The target is a polyketide cyclase/dehydrase/lipid transport protein from Lapillicoccus.

Target sequence: MRRTIEVAGPAPVGEVWERYAVVSAWRTWSPPIRHVDATAPRIAPGVTGLVRGPAGVLVTFRVDEVDEERRTWAWEVRSGPVAARLEHGVRVAEGDAGSVTTLTVDGPAAVALVYPEVARIALHRLVAA

Starting minibinder: PSDEEVVNMAKDLMKSIGIPEEEAEEIIKAIREKIAKDPVLKHFLYLFFVMFGDPLKGDPEFGRYIVRGVARAVAEL

The two are predicted to dock like this:
Amino acid sequence: MRRTIEVAGPAPVGEVWERYAVVSAWRTWSPPIRHVDATAPRIAPGVTGLVRGPAGVLVTFRVDEVDEERRTWAWEVRSGPVAARLEHGVRVAEGDAGSVTTLTVDGPAAVALVYPEVARIALHRLVAA
Amino acid sequence: PSDEEVVNMAKDLMKSIGIPEEEAEEIIKAIREKIAKDPVLKHFLYLFFVMFGDPLKGDPEFGRYIVRGVARAVAEL
């Protein structure tokens, strides 16, 4: 199942892209991220790693695609029996300064329907000033 | 995690963020029914409560918005 959401905010598109692209920046906008170990400091195809959350939660990931020019990327994430492909993008908001970020979740119906609502928590911070 | 552990985490969060008891009871009924049939949903909700529970407790109005959205998505399953 595939589901897409968009979240808009005042942050410039280039700043939002750097928050996505720089692995050490993830913890600044995604509240549950305590630490990230990755094979590179910036997302690129084939980068893998481990996100550490509270209560010993571990999420493994692999970056599949990155398009720096279009400001899109895709990755696969797993924690126990839960796995999904996540596709992200960010574009300039029309009319005013600011940006719109997109998230597409491709996975089991439980994840594809529920995760976009949960992801609003982090995405709203991602696009904040 | 057990079904009861996930249900108790949901109860605790909803109480902390001020979801009315009647609404919370309906949400819990749906969660219990759906996680009994879907182990992936159960594990995902466990991850949600563990990873985001405390942040949502710190912002009850936003927490209610998020939890109500999650509850609607669970009910669609």
């Amino acid at each position: 199942m595939r589901r897409t959401i968009e979240v808009a905010g005042p942050a410039p598109v280039g700043e939002v892209w750097e928050r996505y692209a720089v692995v050490s920046a993830w913890r600044t906008w995604s509240p549950p991220i305590r630490h990230v170990d990755a094979t590179a400091p910036r997302i690129a195809p084939g980068v893998t790693g481990l996100v550490r959350g509270p209560a010993g939660v571990l999420v493994t990931f692999r970056v599949d695609e990155v398009d720096e020019e279009r400001r899109t990327w895709a990755w696969e994430v797993r924690s126990g029996p839960v796995a999904a492909r996540l596709e992200h993008g960010v574009r300039v908001a029309e009319g005013d300064a600011g940006s719109v970020t997109t998230l597409t979740v491709d996975g089991p119906a439980a994840v594809a329907l529920v995760y976009p609502e949960v992801a609003r928590i982090a995405l709203h911070r991602l696009v904040a000033a | 995690p057990s079904d009861e552990e996930v249900v108790n985490m949901a109860k605790d969060l909803m109480k902390s963020i001020g979801i009315p008891e009647e609404e919370a009871e309906e949400i819990i009924k749906a969660i219990r029914e759906k996680i009994a049939k879907d182990p992936v949903l159960k594990h995902f909700l466990y991850l949600f409560f563990v990873m985001f529970g405390d942040p949502l407790k710190g912002d009850p109005e936003f927490g209610r918005y998020i939890v109500r959205g999650v509850a609607r998505a669970v009910a669609e399953l």

All structures and binding outcomes here are computed predictions, and none comes from an assay.

The first mutant, p.Met51Glu/p.Leu77Gln, scores far below the starting design. In binder helix 3, Met51 lies against target Pro32 and Val57, whereas Glu51 trades Val57 for Pro54. At the binder's C-terminus, Gln77 keeps the leucine's contacts with target Ala109, Ala110 and Leu113 and adds a hydrogen bond to the Ala109 backbone. A charge among nonpolar residues is a plausible cost, but the two replacements cannot be separated. The starting design remains the current lead.

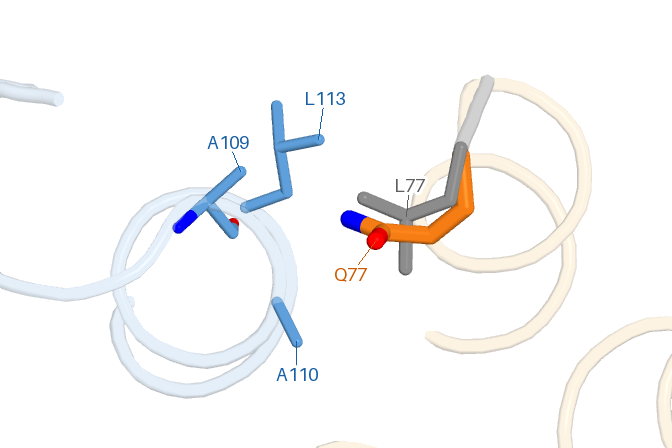
Replacement p.Leu77Gln, with the old side chain in gray, the new one in orange, and target Ala109, Ala110 and Leu113 in blue. Here and below, any dashes link polar atoms that lie close in one sampled model; the discussion ignores those that don't recur across predictions.

With p.Ile66Leu, predicted binding is greatly reduced. This helix 4 side chain shifts from target Ile121 to Val118, while binder Leu56 loses Ile121 and binder Phe44 loses Val118. Leucine matches isoleucine in size but branches farther from the backbone, so shape seems to matter here as well as hydrophobicity.

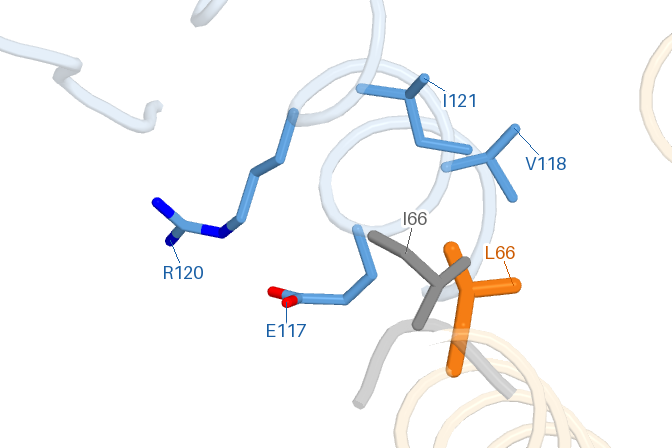
Replacement p.Ile66Leu with target Glu117, Val118, Arg120 and Ile121.

Mutant p.Val40Tyr is expected to hurt considerably. Val40, in binder helix 3, only grazes target Pro81, Val82 and Val111. The tyrosine settles against Pro81, and binder Phe44 loses target Val118. A bulky ring at this edge may disturb how the helix sits, though the contacts alone do not explain so large a drop.

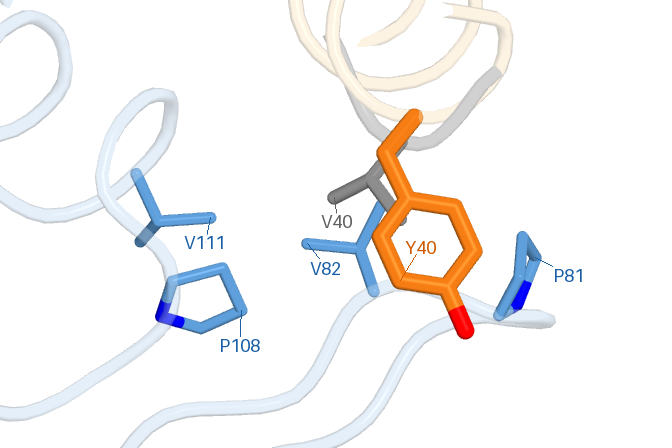
Replacement p.Val40Tyr beside target Pro81, Val82, Pro108 and Val111.

The pair p.Leu47Gln/p.Phe52Leu scores far below the current lead. In binder helix 3, Leu47 rests on target Val57, Ser79 and Val82, and glutamine exchanges that packing for a hydrogen bond to Ser79. Binder Leu52 keeps the phenylalanine's contacts with target Pro32 and Ile121 and adds Pro31, but no longer reaches Val118. Binder Met51 picks up target Pro54. Lost nonpolar packing at either replaced position could be responsible.

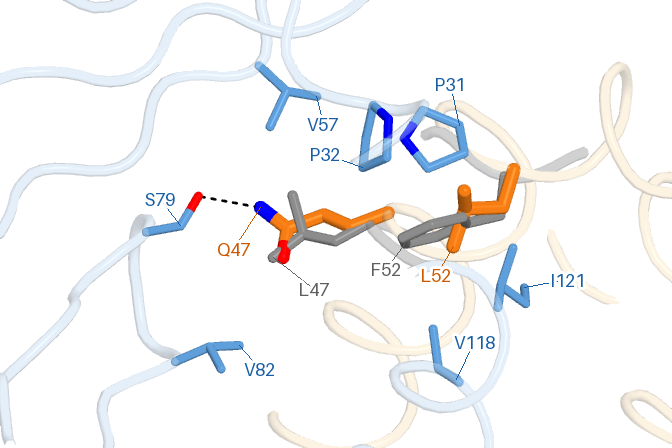
Replacements p.Leu47Gln/p.Phe52Leu with target Pro31, Pro32, Val57, Ser79, Val82, Val118 and Ile121.

For p.Leu41Phe/p.Pro55Ala, predicted binding is sharply reduced. Binder Phe41 retains the leucine's contact with target Ala110 and extends to Val114. Farther along helix 3, Pro55 sits against target Pro31, while alanine merely brushes Pro31 and Arg125. Binder Phe44 and Leu77 also lose target Val118 and Ala109, respectively. Crowding by the new ring and removal of the proline are both possible causes.

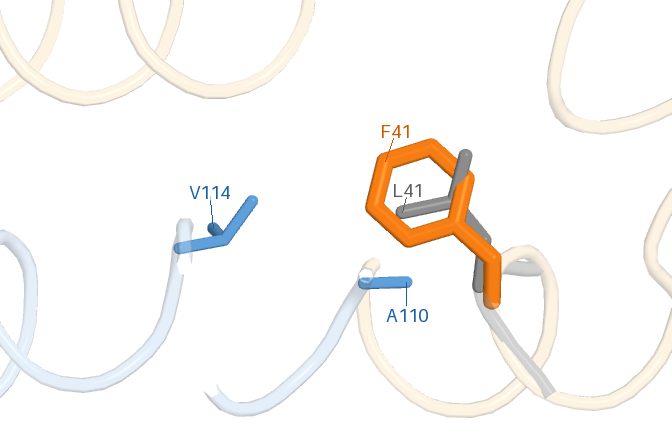
Replacement p.Leu41Phe with target Ala110 and Val114.

Mutant p.Phe62Asn scores below the current lead. Phe62, in binder helix 4, leans on target Ile121, whereas asparagine makes no lasting contact with the target. Binder Phe44 again loses target Val118. The short polar side chain probably leaves part of the hydrophobic surface of Ile121 uncovered.

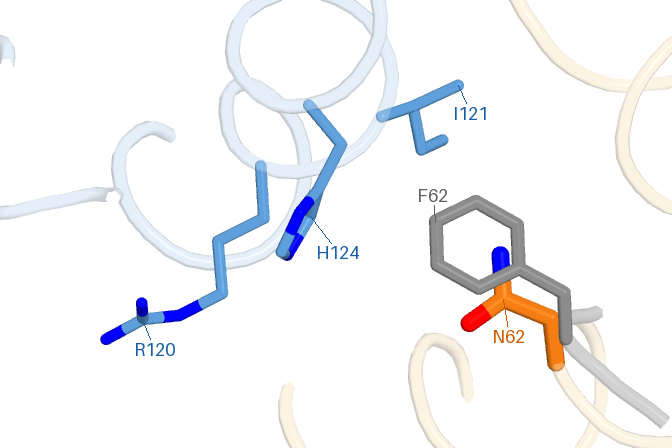
Replacement p.Phe62Asn near target Arg120, Ile121 and His124.

Together, p.Val70Tyr/p.Glu76Phe are expected to hurt a great deal. In binder helix 4, Tyr70 touches target Val114 as the valine does, while Phe76 lacks even the glutamate's glancing contact with target Leu113. Binder helix 3 changes too: His43 gains a hydrogen bond to the target Ser79 backbone, and Phe44 exchanges target Val118 for Ala110 and Val111. Binder Leu41 and Phe52 lose target Ala110 and Ile121, respectively. Such scattered changes suggest that added bulk shifts the binder, though neither ring can be singled out.

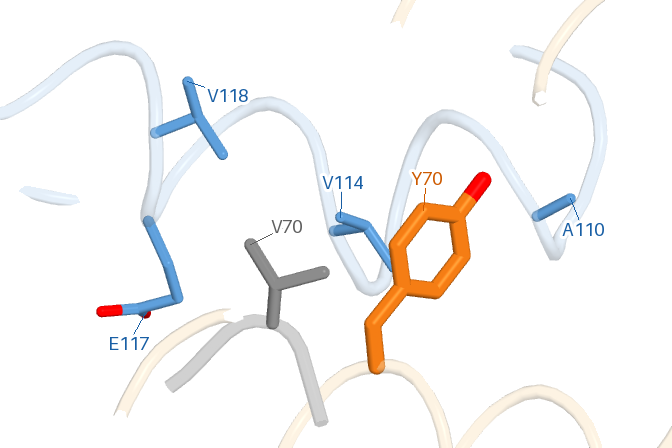
Replacement p.Val70Tyr with target Ala110, Val114, Glu117 and Val118.

Mutant p.Val40Leu/p.Val70His scores far below the current lead. Before the change, binder Val40 sits at the fringe of the interface and Val70 meets target Val114. Afterward, the binder cannot be placed on the target with confidence, so there are no reliable new contacts to explain the result.

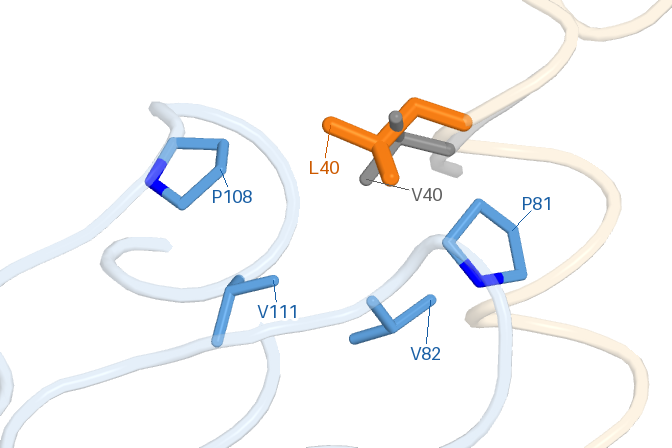
Replacement p.Val40Leu with target Pro81, Val82, Pro108 and Val111.

With p.Met51Val, predicted binding is strongly reduced. The valine keeps target Pro32 but contacts Pro54 in place of Val57. Nearby, binder Leu47, Val50 and Pro55 lose target Val82, Pro54 and Pro31, respectively. Valine is nonpolar, yet like glutamate it misses Val57, which suggests that the site needs a side chain that is both long and hydrophobic.

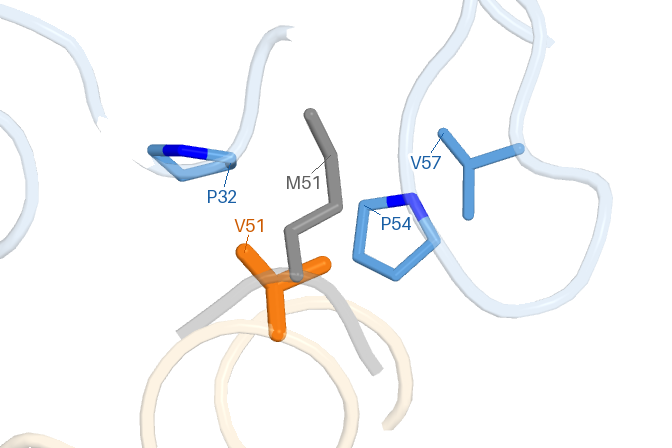
Replacement p.Met51Val among target Pro32, Pro54 and Val57.

Replacement p.Leu47Tyr is expected to hurt substantially. Tyrosine touches target Val57, Ser79 and Val82 just as leucine does, but binder His43 loses target Val82 and binder Pro55 loses target Pro31. The larger ring may hold its neighbors away from the surface, so keeping the same partners need not mean keeping the same fit.

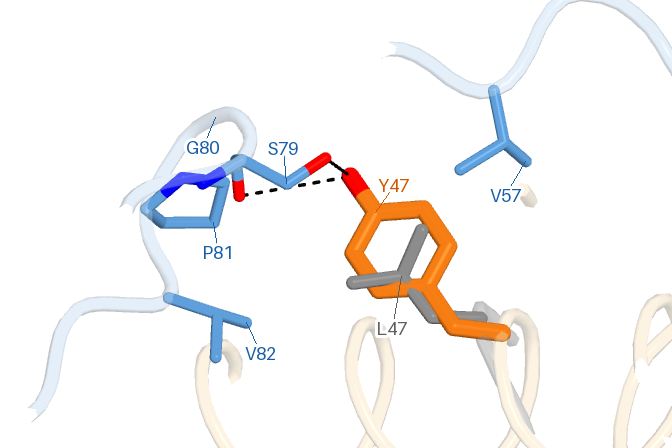
Replacement p.Leu47Tyr with target Val57, Ser79, Gly80, Pro81 and Val82.

For p.Met14Leu/p.Phe52Tyr, predicted binding is improved. Position 14, in binder helix 1, has no stable target contact as either methionine or leucine. Binder Tyr52 lies against target Pro32, Val118 and Ile121, as phenylalanine does, so the contacts do not explain the gain. The hydroxyl may suit the edge of this patch, or Leu14 may help the binder's own fold. Both replacements are carried forward in what is now the current lead.

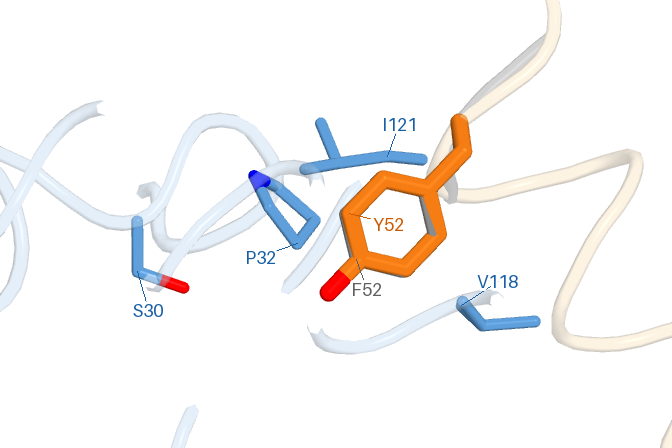
Replacement p.Phe52Tyr with target Ser30, Pro32, Val118 and Ile121.

The pair p.Val40Leu/p.Ile66Gln scores far below the current lead. Binder Leu40 makes fuller contact than valine with target Pro81 and Val82 and reaches Pro108. Binder Ile66 rests on target Arg120 and Ile121, while Gln66 lies against Val118 and Ile121 and hydrogen bonds to the backbone of Glu117 and Val118. Binder Val70 moves from target Val114 to Val118. The new hydrogen bonds may not repay the cost of taking an amide out of water, although extra bulk at position 40 could also contribute.

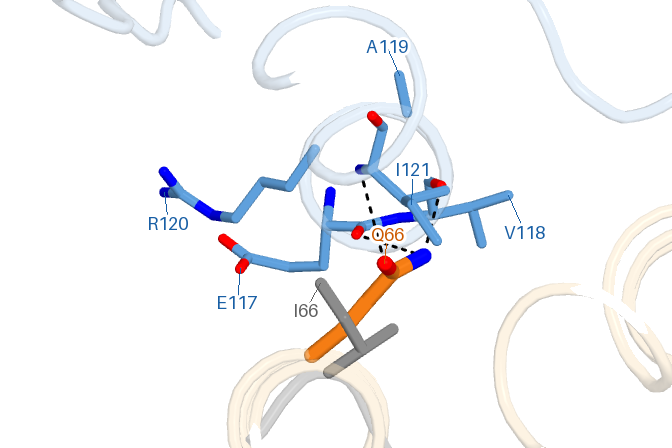
Replacement p.Ile66Gln alongside target Glu117, Val118, Ala119, Arg120 and Ile121.

Mutant p.Met51Asn is expected to hurt. Asparagine keeps target Pro32 but gives up Val57, and binder Tyr52 gains target Pro31. Glutamate, valine and asparagine all miss Val57, supporting the idea that methionine's nonpolar reach matters. The contacts do not settle why asparagine costs less than valine, and the two are made on different leads.

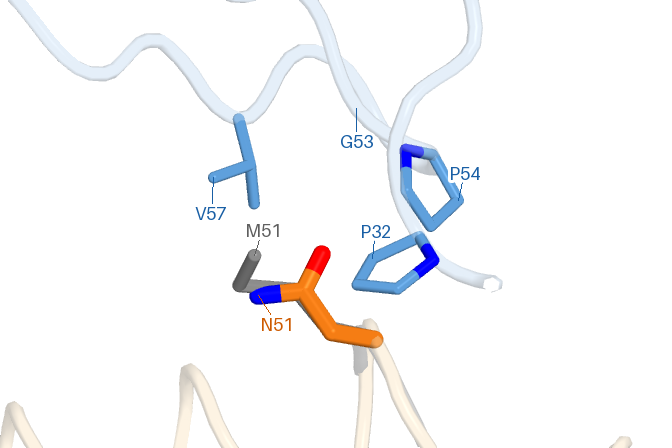
Replacement p.Met51Asn with target Pro32, Gly53, Pro54 and Val57.

With p.Tyr52Lys, predicted binding is greatly reduced. Lysine retains target Pro32 and Ile121 and forms a hydrogen bond to Ser30, but loses Val118. Binder Met51 gains target Gly53 and Pro54, while binder Pro55 leaves target Pro31. A slender, charged chain appears to be a poor substitute for a broad ring on this nonpolar patch.

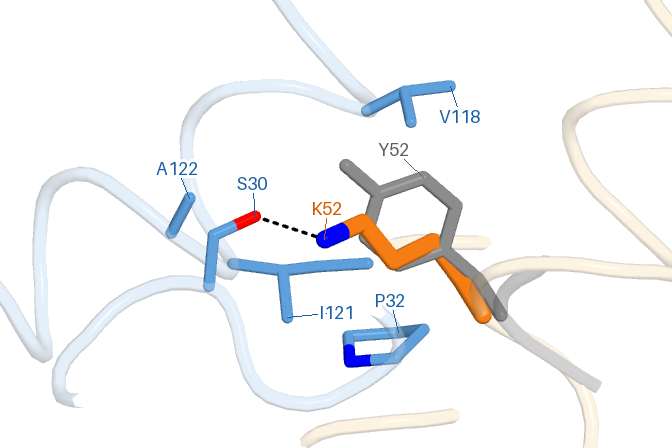
Replacement p.Tyr52Lys with target Ser30, Pro32, Val118, Ile121 and Ala122.

Mutant p.Leu56Phe scores far below the current lead. Either side chain at this helix 3 position contacts target Ile121, but with phenylalanine the adjacent binder Pro55 loses target Pro31. The ring may be too large for the space, though this modest change in contacts hardly accounts for the size of the drop.

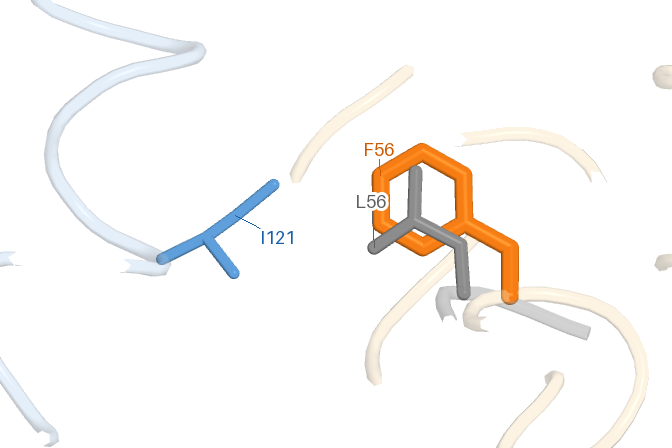
Replacement p.Leu56Phe beside target Ile121.

Replacement p.Tyr52Met is expected to hurt severely. Methionine keeps target Pro32 and Ile121 but misses Val118. It is uncharged, so charge is unlikely to be the whole explanation for the lysine result. Leucine, lysine and methionine at binder position 52 all lose Val118, while phenylalanine and tyrosine keep it, suggesting that an aromatic ring is needed to span the patch.

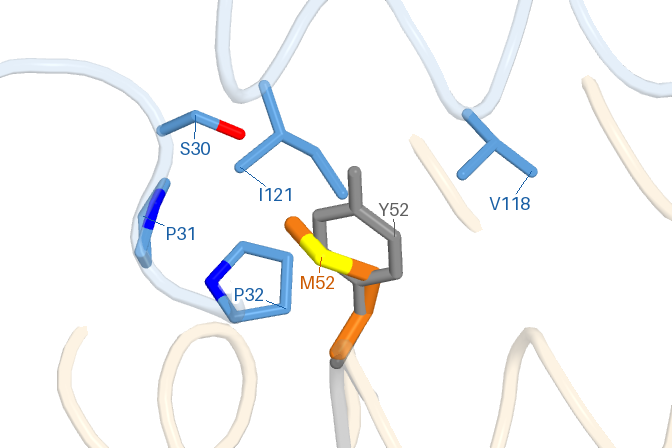
Replacement p.Tyr52Met with target Ser30, Pro31, Pro32, Val118 and Ile121.

Mutant p.Phe44Met scores above the current lead. In binder helix 3, methionine keeps the ring's contacts with target Val82, Val114 and Tyr115 and takes Val111 in place of Val118. Binder Leu47 gains target Ser79, and binder Val70 loses target Val114. A flexible hydrophobic chain may fit this valine-rich surface better than a rigid ring. The result also suggests that losing the contact between position 44 and Val118 does not by itself explain the earlier drops. The replacement is kept.

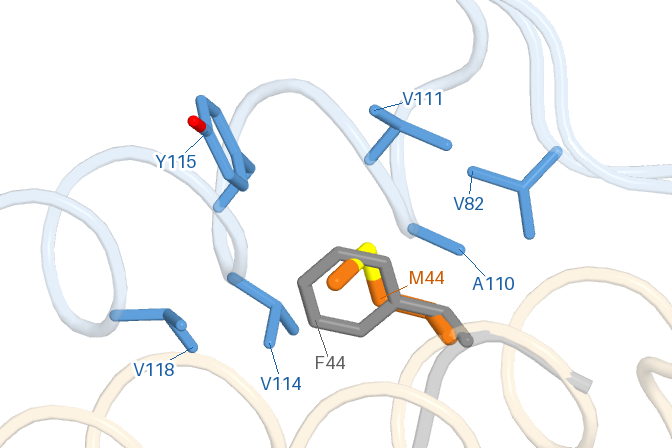
Replacement p.Phe44Met with target Val82, Ala110, Val111, Val114, Tyr115 and Val118.

The best design overall is p.Met14Leu/p.Phe44Met/p.Phe52Tyr. It scores far above the starting design, and its interface is predicted with confidence.

Final sequence: PSDEEVVNMAKDLLKSIGIPEEEAEEIIKAIREKIAKDPVLKHMLYLFFVMYGDPLKGDPEFGRYIVRGVARAVAEL

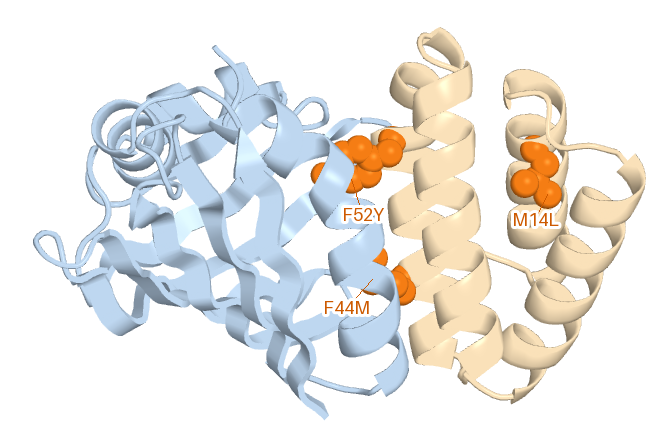
The whole final complex, with the target in pale blue, the binder in pale orange, and the side chains that differ from the start as orange spheres.

The predictions favor a closely fitted, mostly hydrophobic face on binder helices 3 and 4. On helix 3, they prefer flexible Met44 against target Val82, Val111, Val114 and Tyr115, and medium-sized Leu47 against target Val57, Ser79 and Val82. They also favor long, nonpolar Met51 bridging target Pro32 and Val57, and an aromatic ring at position 52 across target Pro32, Val118 and Ile121. Tyrosine's advantage over phenylalanine there is seen only together with binder Leu14.

Around target Ile121, the favored binder residues are aliphatic Leu56, aromatic Phe62 and beta-branched Ile66. Binder Leu41, His43, Phe48, Tyr65, Ala73 and Leu77 complete the final modelled interface, along with a salt bridge from binder Glu76 to target Arg3, but no mutant tests any of these alone.

The predictions disfavor larger rings at binder positions 40, 47 and 56, shorter side chains at 51, loss of the ring at 52 or 62, and even a change of branching at 66. Every mutant that gains a hydrogen bond by replacing a hydrophobic interface residue with a polar one scores far lower, though most carry a second replacement. On this target, predicted binding is best served by preserving nonpolar coverage and refining its shape.